User: The target is a DUF4926 domain-containing protein from Streptomycetaceae: MAKAQSIPLGTVVRDLATDRVGVLADVLDYSDPYQVGAVQPPVRLAFLRPLGGGCEWTTCPDQVVSAPGG

The starting minibinder is: MSFDDLLDRLRLYVANPDLDYRQQALNLFMLAERNRIRVDRRADGDTVRLTITQGDDTLVVTFYRSGSAVATDRRRTITFLR

Co-folded model of the target and the binder:
């Protein structure tokens, strides 16, 4: 079963964490370039856009799968 | 944390040559989130827009692929040039 590893941006996907369908708008690695102290590993975030429009929501890329008919 | 604090940090992100516009927006998004400030993100073509809300106040920041950003609230518009 293919997960978010190679899903192209713009693909209709399902967020398994919320059971919502959207468009995969971005996958970004986050790290704070001005963090002081202990180094934290980057946080990978998927941004999803609702099909009907509106504000994006975030989830873990591991929760994103391709959605048929989307 | 105030909008002035967010704008001070935005200046650092725009000035940082290692951050492209999507990373600039991501860093401001995460800063707002960490401080429990409502932030909504929309990417459209070559721009990313954040709408940041605190109480009755709204700050809209638009990040351009050039690396420049424009911040607007009801009192002012500030342009951050790369």
């Amino acid at each position: 079963m293919a997960k978010a590893q190679s899903i192209p941006l713009g693909t209709v996907v399902r967020d398994l964490a919320t059971d919502r369908v959207g468009v995969l708008a971005d996958v970004l690695d986050y790290s704070d370039p001005y963090q002081v102290g202990a180094v934290q590993p980057p946080v990978r975030l998927a941004f999803l856009r609702p099909l009907g429009g509106g504000c994006e929501w975030t989830t873990c890329p591991d929760q994103v799968v391709s959605a048929p008919g989307g | 944390m105030s909008f002035d604090d967010l704008l001070d940090r935005l200046r650092l992100y725009v000035a940082n040559p290692d951050l492209d516009y999507r990373q600039q927006a991501l860093n401001l998004f995460m800063l707002a989130e960490r401080n429990r400030i409502r932030v909504d993100r929309r990417a459209d073509g070559d721009t990313v827009r954040l709408t940041i809300t605190q109480g009755d106040d709204t700050l809209v920041v638009t990040f351009y692929r050039s690396g420049s950003a424009v911040a607007t609230d009801r009192r002012r518009t500030i342009t951050f040039l790369r």

Where do they meet?

Reply: The binder's first helix lies against target Tyr34. Its second helix covers target Leu28, Tyr30, Leu45 and Phe47, and its first strand runs beside target Cys55 and Glu56. Binder arginines pair with target Asp26, Asp32 and Glu56. All structures and binding effects here are computed, not measured.

User: The first round's claim is that L6I with R41K makes a better binder than the start. Agree or disagree?

Reply: Disagree; it is predicted to bind worse. Binder position 6 has no stable contact either way. Lys41 keeps arginine's salt bridges to target Asp26 and Glu56 and its contact with Phe47, but loses the backbone hydrogen bond to Glu56. Charge alone may not suffice, though L6I could share the blame.

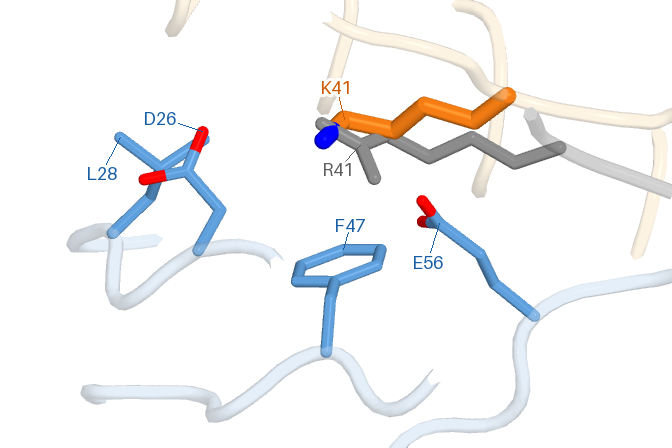
R41K near target Asp26, Phe47 and Glu56, with the old side chain gray, the new one orange and target residues blue. The close-ups each come from a single predicted structure, whose polar contacts are dashed; a bond that most other predictions lack is treated as absent in the text.

User: Which direction does affinity move with R22P, L26D and R34F?

Reply: Sharply downward in the prediction, with no reliable placement of the binder. Originally, its Arg22 and Arg34 pair with target Asp26 and Asp32, while its Leu26 rests on target Leu28, Tyr30 and Phe47. Removing those positive charges, putting proline in a helix and pressing an acid against a hydrophobic patch could each hurt.

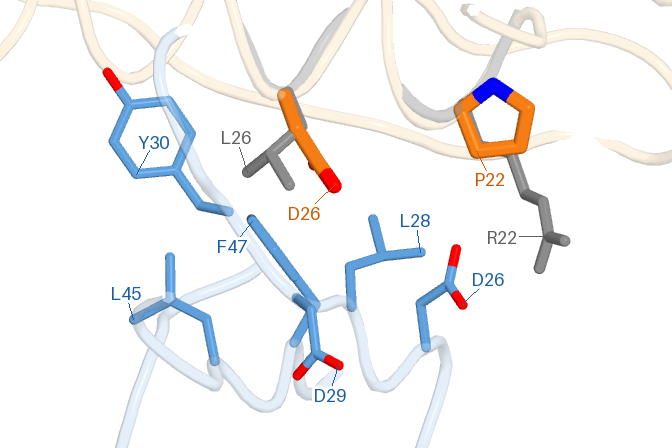
L26D and R22P overlaid on the starting pose, near target Asp26, Leu28, Tyr30 and Phe47.

User: Would D8A make it bind any differently?

Reply: No, predicted binding is essentially unchanged. Neither Asp8 nor Ala8, in the binder's first helix, makes lasting contact with the target. The start remains the current lead.

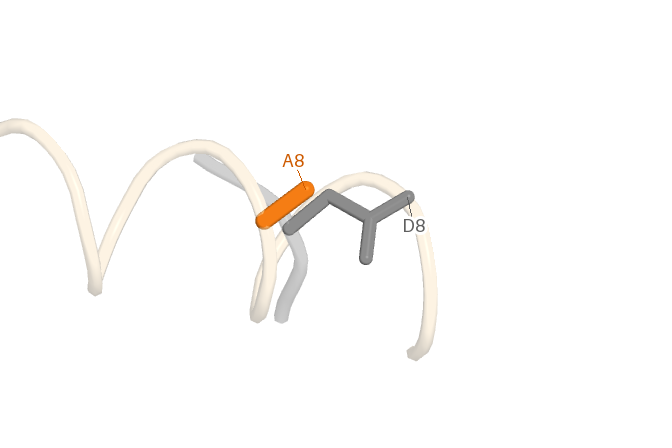
D8A, with no target residue close enough to draw.

User: Claim: M30E with R42T improves on the current lead. Do you agree?

Reply: No, modelled binding is worse, and the bound arrangement is uncertain. In the lead, binder Met30 sits against target Tyr30 and Leu45, whereas binder Arg42 only grazes target Glu56. A charge on that hydrophobic surface is the likelier problem, but the changes are not separated.

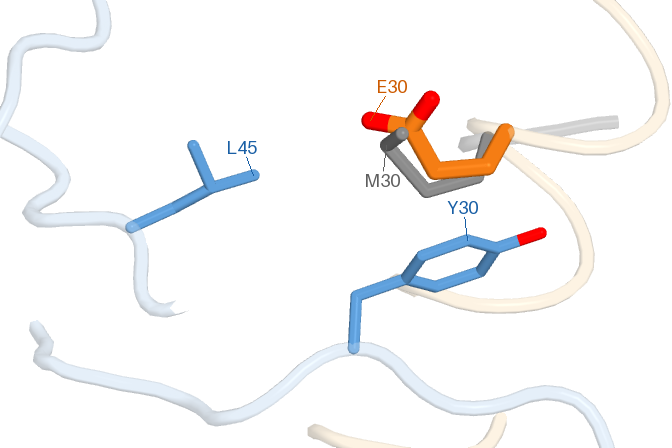
M30E beside target Tyr30 and Leu45.

User: Which way does affinity go with R41F and R42K?

Reply: Far downward, by prediction, and no dependable complex emerges. Binder Arg42 is peripheral, but phenylalanine at 41 cannot reproduce arginine's salt bridges to target Asp26 and Glu56, which may explain the drop.

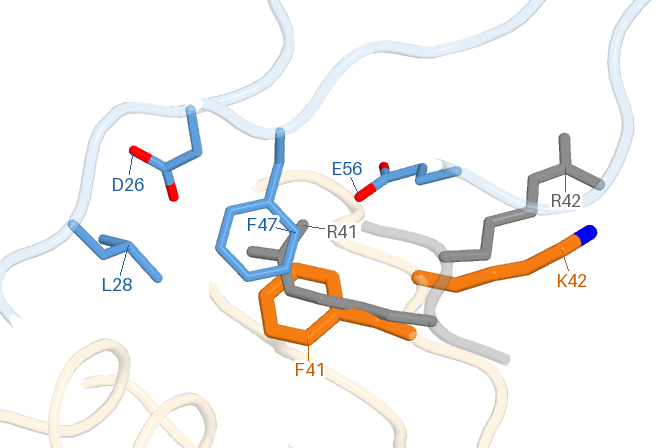
R41F and R42K near target Asp26, Phe47 and Glu56.

User: Would L19A, R22N and R42Y alter binding?

Reply: Yes, it is expected to be much weaker, with no trustworthy pose. Binder Leu19 and Arg42 hardly reach the target, while Arg22 pairs with target Asp26 and leans on Leu28. The shorter, neutral asparagine is a plausible culprit, though not an isolated one.

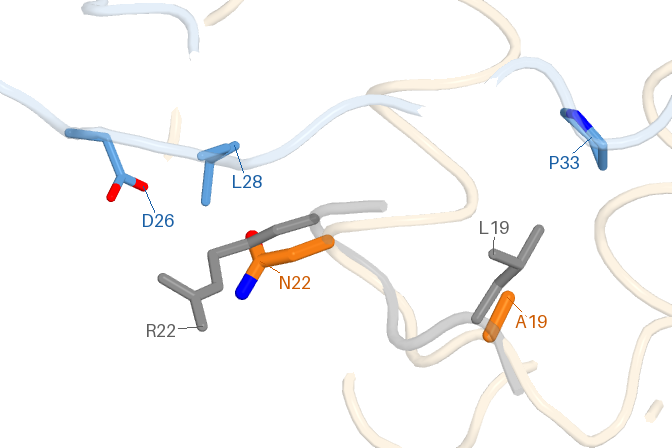
R22N and L19A near target Asp26, Leu28 and Pro33.

User: This round's claim is that R9F, L12W and Y13W make a better binder. Agree or disagree?

Reply: Disagree; predicted binding is far worse, and the binder's position is unresolved. In the lead, its Leu12 and Tyr13 nestle against target Tyr34, with its Arg9 just in reach. These bulky rings together may crowd that tyrosine.

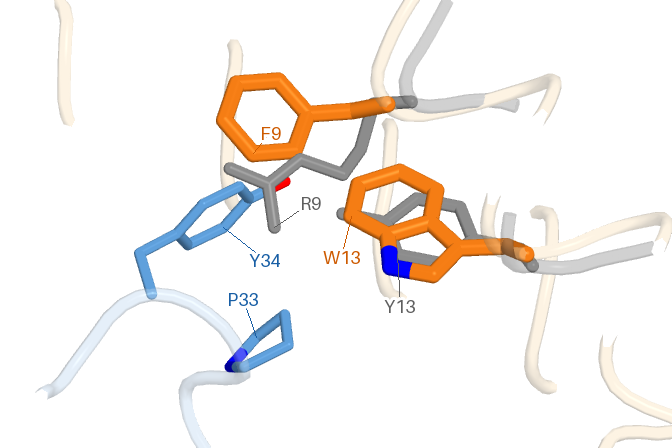
Y13W and R9F beside target Pro33 and Tyr34.

User: Where does affinity move with L12A, F29Y and V60T?

Reply: Nowhere much; computed affinity stays put, so the lead stands. Binder Ala12 still touches target Tyr34 and keeps its hydrogen bond, which uses the binder's backbone. Binder Tyr29 covers target Phe47 and Thr58 as phenylalanine does, suggesting that either ring serves. Binder position 60 stays off the interface.

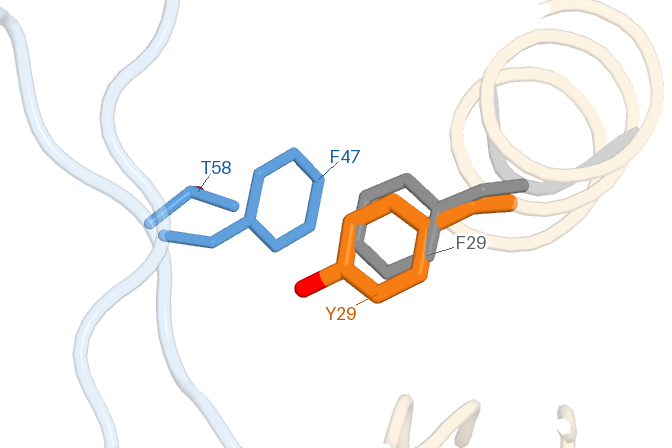
F29Y beside target Phe47 and Thr58.

User: Would N16R with L26Q bind any differently from the current lead?

Reply: Yes, far more weakly in the prediction, without a credible bound structure. The pair replaces binder Asn16, which hydrogen-bonds to target Tyr34, and puts a polar amide where leucine meets target Leu28, Tyr30 and Phe47. Either could be responsible.

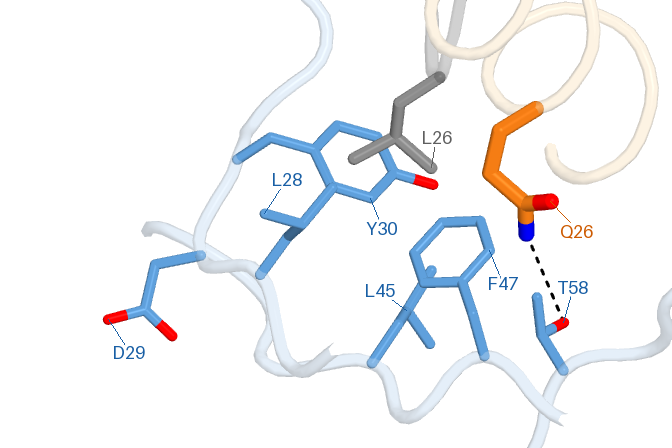
L26Q near target Leu28, Tyr30 and Phe47.

User: Claim: R38I with T62I binds better than the current lead. Agree or disagree?

Reply: Agree, it is predicted to bind better and becomes the current lead. Neither original residue has a stable target contact, and afterwards binder Ile38 merely brushes target Cys55. Elsewhere, binder Asn27 gains a hydrogen bond to the target's Ser31 backbone and binder Arg41 settles against target Asp26, while binder Arg22 leaves target Leu28. Isoleucine suits strands, where both changes lie, but the contacts offer no clear explanation.

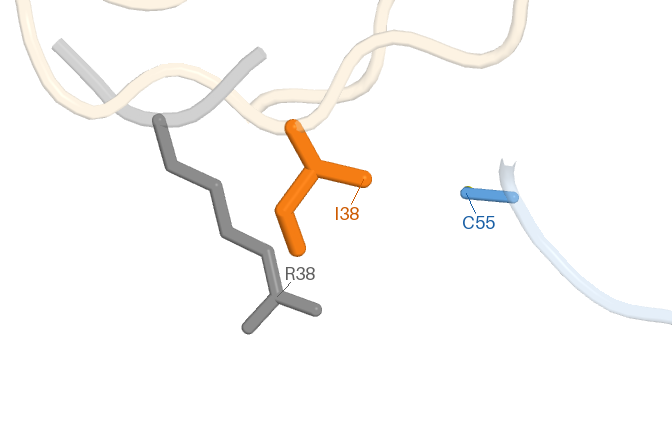
R38I beside target Cys55.

User: Which direction does affinity take with L26A?

Reply: Upward, as modelled, and the change is carried forward. Binder Ala26 keeps leucine's contacts with target Leu28 and Phe47 but gives up Tyr30. Binder Arg22 regains target Leu28 and adds a hydrogen bond to the target's Val27 backbone. A smaller side chain that is still nonpolar may let the helix seat better.

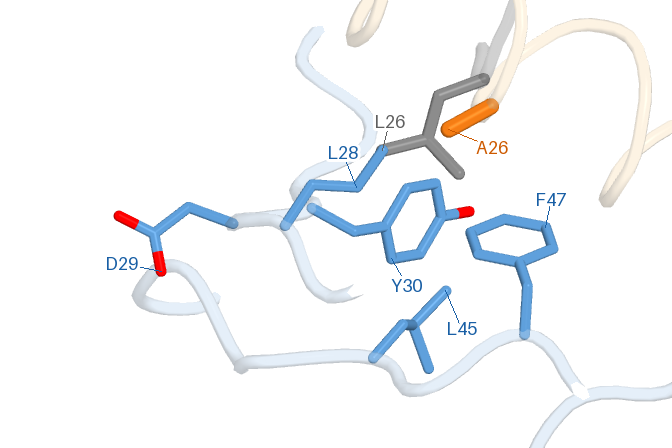
L26A near target Leu28, Tyr30 and Phe47.

User: Would D8A, Y13L and Q23G make a difference to binding?

Reply: Yes, predicted binding is stronger, making this the current lead. Binder Leu13 takes over tyrosine's contact with target Tyr34, binder Gly23 drops a by now marginal contact with target Asp29, and binder Ala8 stays clear. Meanwhile, binder Arg9 gains a salt bridge to target Asp32 and contact with Tyr34, and binder Asn27 trades contact with target Tyr30 for a hydrogen bond to Asp32. Smaller side chains may allow this rearrangement, but no single change can be credited.

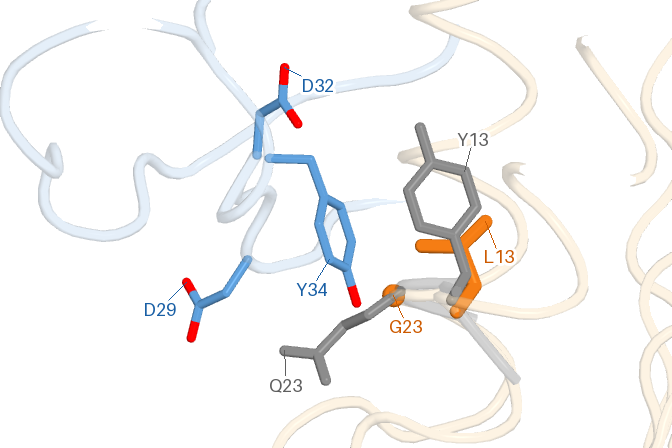
Y13L and Q23G near target Asp29, Asp32 and Tyr34.

User: The claim this round is that F29V improves binding. Do you agree?

Reply: No, it is expected to bind worse. Binder Phe29 reaches target Phe47 and Thr58, whereas Val29 holds neither, presumably because it is too short.

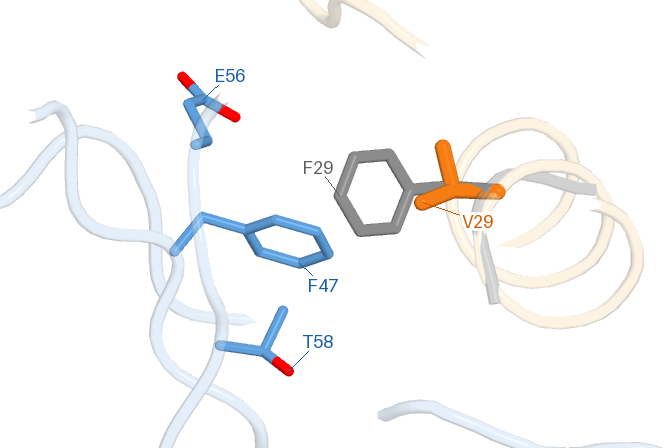
F29V near target Phe47, Glu56 and Thr58.

User: Which way does N27H move affinity?

Reply: Steeply downward in the prediction. Binder His27 rests against target Asp32 and Tyr34 but lacks asparagine's hydrogen bonds to Asp32 and the Ser31 backbone. Binder Arg9 also loses its salt bridge to target Asp32, and binder Arg34 its hydrogen bond to target Tyr30. The ring seems to disrupt a polar network that the small amide fits.

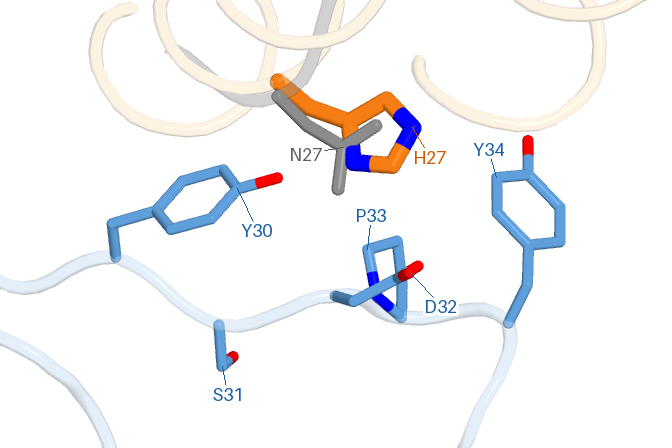
N27H among target Tyr30, Ser31, Asp32 and Tyr34.

User: Would L13D leave binding any different?

Reply: Yes, modelled binding is much weaker. Binder Asp13 exchanges leucine's packing against target Tyr34 for a hydrogen bond, but the bonds to that tyrosine from binder Asn16 and the Leu12 backbone vanish. So does binder Arg9's salt bridge to target Asp32. The new bond apparently comes at the expense of better ones.

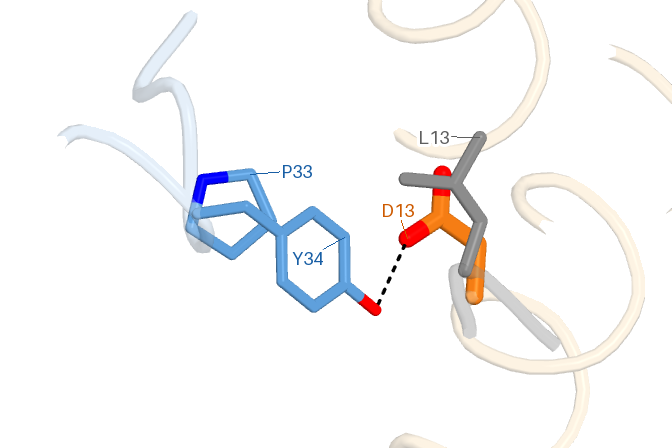
L13D beside target Pro33 and Tyr34.

User: Claim: R9N, E33I and R41L beat the current lead. Agree or disagree?

Reply: Disagree; binding is predicted to be far worse, with no convincing placement. Binder Glu33 only skims the target, but Arg9 pairs with target Asp32, and binder Arg41 with target Asp26 and Glu56. Neutral replacements cannot make those salt bridges, a likely cost that cannot be apportioned among the changes.

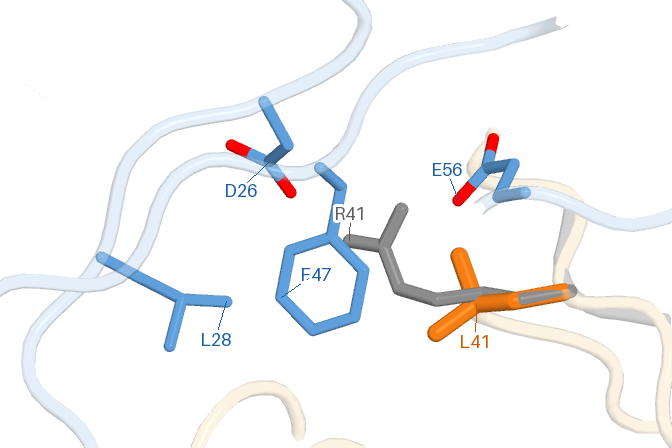
R41L overlaid on the lead's pose, near target Asp26, Phe47 and Glu56.

User: In which direction does L13W shift affinity?

Reply: Far downward, as computed. Binder Trp13 touches target Tyr34 as leucine does, and some packing appears elsewhere, including binder Leu19 against target Pro33. However, binder Arg9 leaves target Tyr34, binder Ala26 leaves target Phe47, and binder Asn27 loses its hydrogen bond to target Asp32. The large ring probably pushes the interface out of alignment.

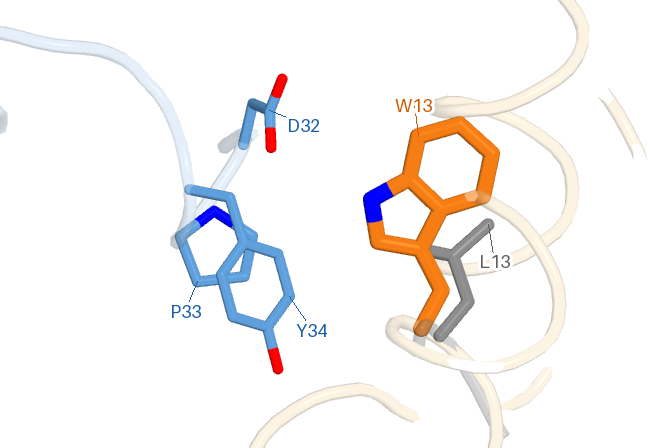
L13W near target Asp32, Pro33 and Tyr34.

User: Which design is best overall?

Reply: The one carrying D8A, Y13L, Q23G, L26A, R38I and T62I, predicted to bind far better than the start, with a confidently modelled interface: MSFDDLLARLRLLVANPDLDYRGQAANLFMLAERNRIIVDRRADGDTVRLTITQGDDTLVVIFYRSGSAVATDRRRTITFLR

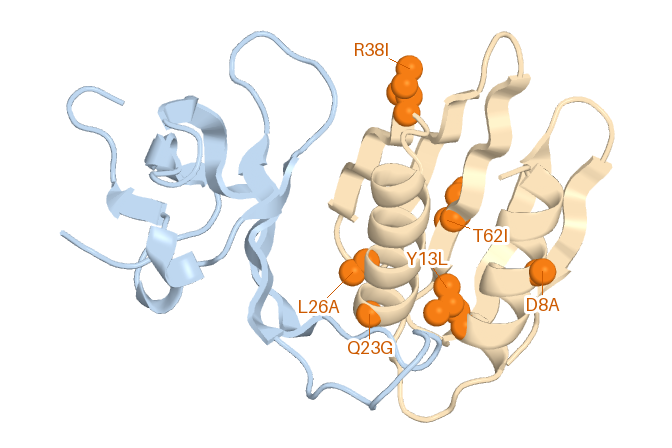
The final complex, with the target pale blue, the binder pale orange and side chains that differ from the start as orange spheres.

User: What does this target want from a binder?

Reply: The predictions favor a nonpolar center of well-matched sizes. That means a small binder Ala26 against target Leu28 and Phe47, an aromatic ring at binder position 29 over target Phe47 and Thr58, and binder Met30 on target Tyr30 and Leu45.

Around it, they favor binder Arg22 and Arg41 at target Asp26, with Arg41 also reaching target Glu56, and binder Arg9 and Arg34 at target Asp32. The evidence for these arginines and Met30 comes only from combined changes. Along the target loop from Ser31 to Tyr34, the preference is for the hydrogen bonds of binder Asn27, Asn16 and the Leu12 backbone, with a medium-sized hydrophobic residue such as Leu13.

They disfavor aspartate or tryptophan at binder position 13, histidine at 27 and valine at 29. Less directly, they also argue against polar side chains at 26 or 30 and against replacing the arginines that meet the target's acids.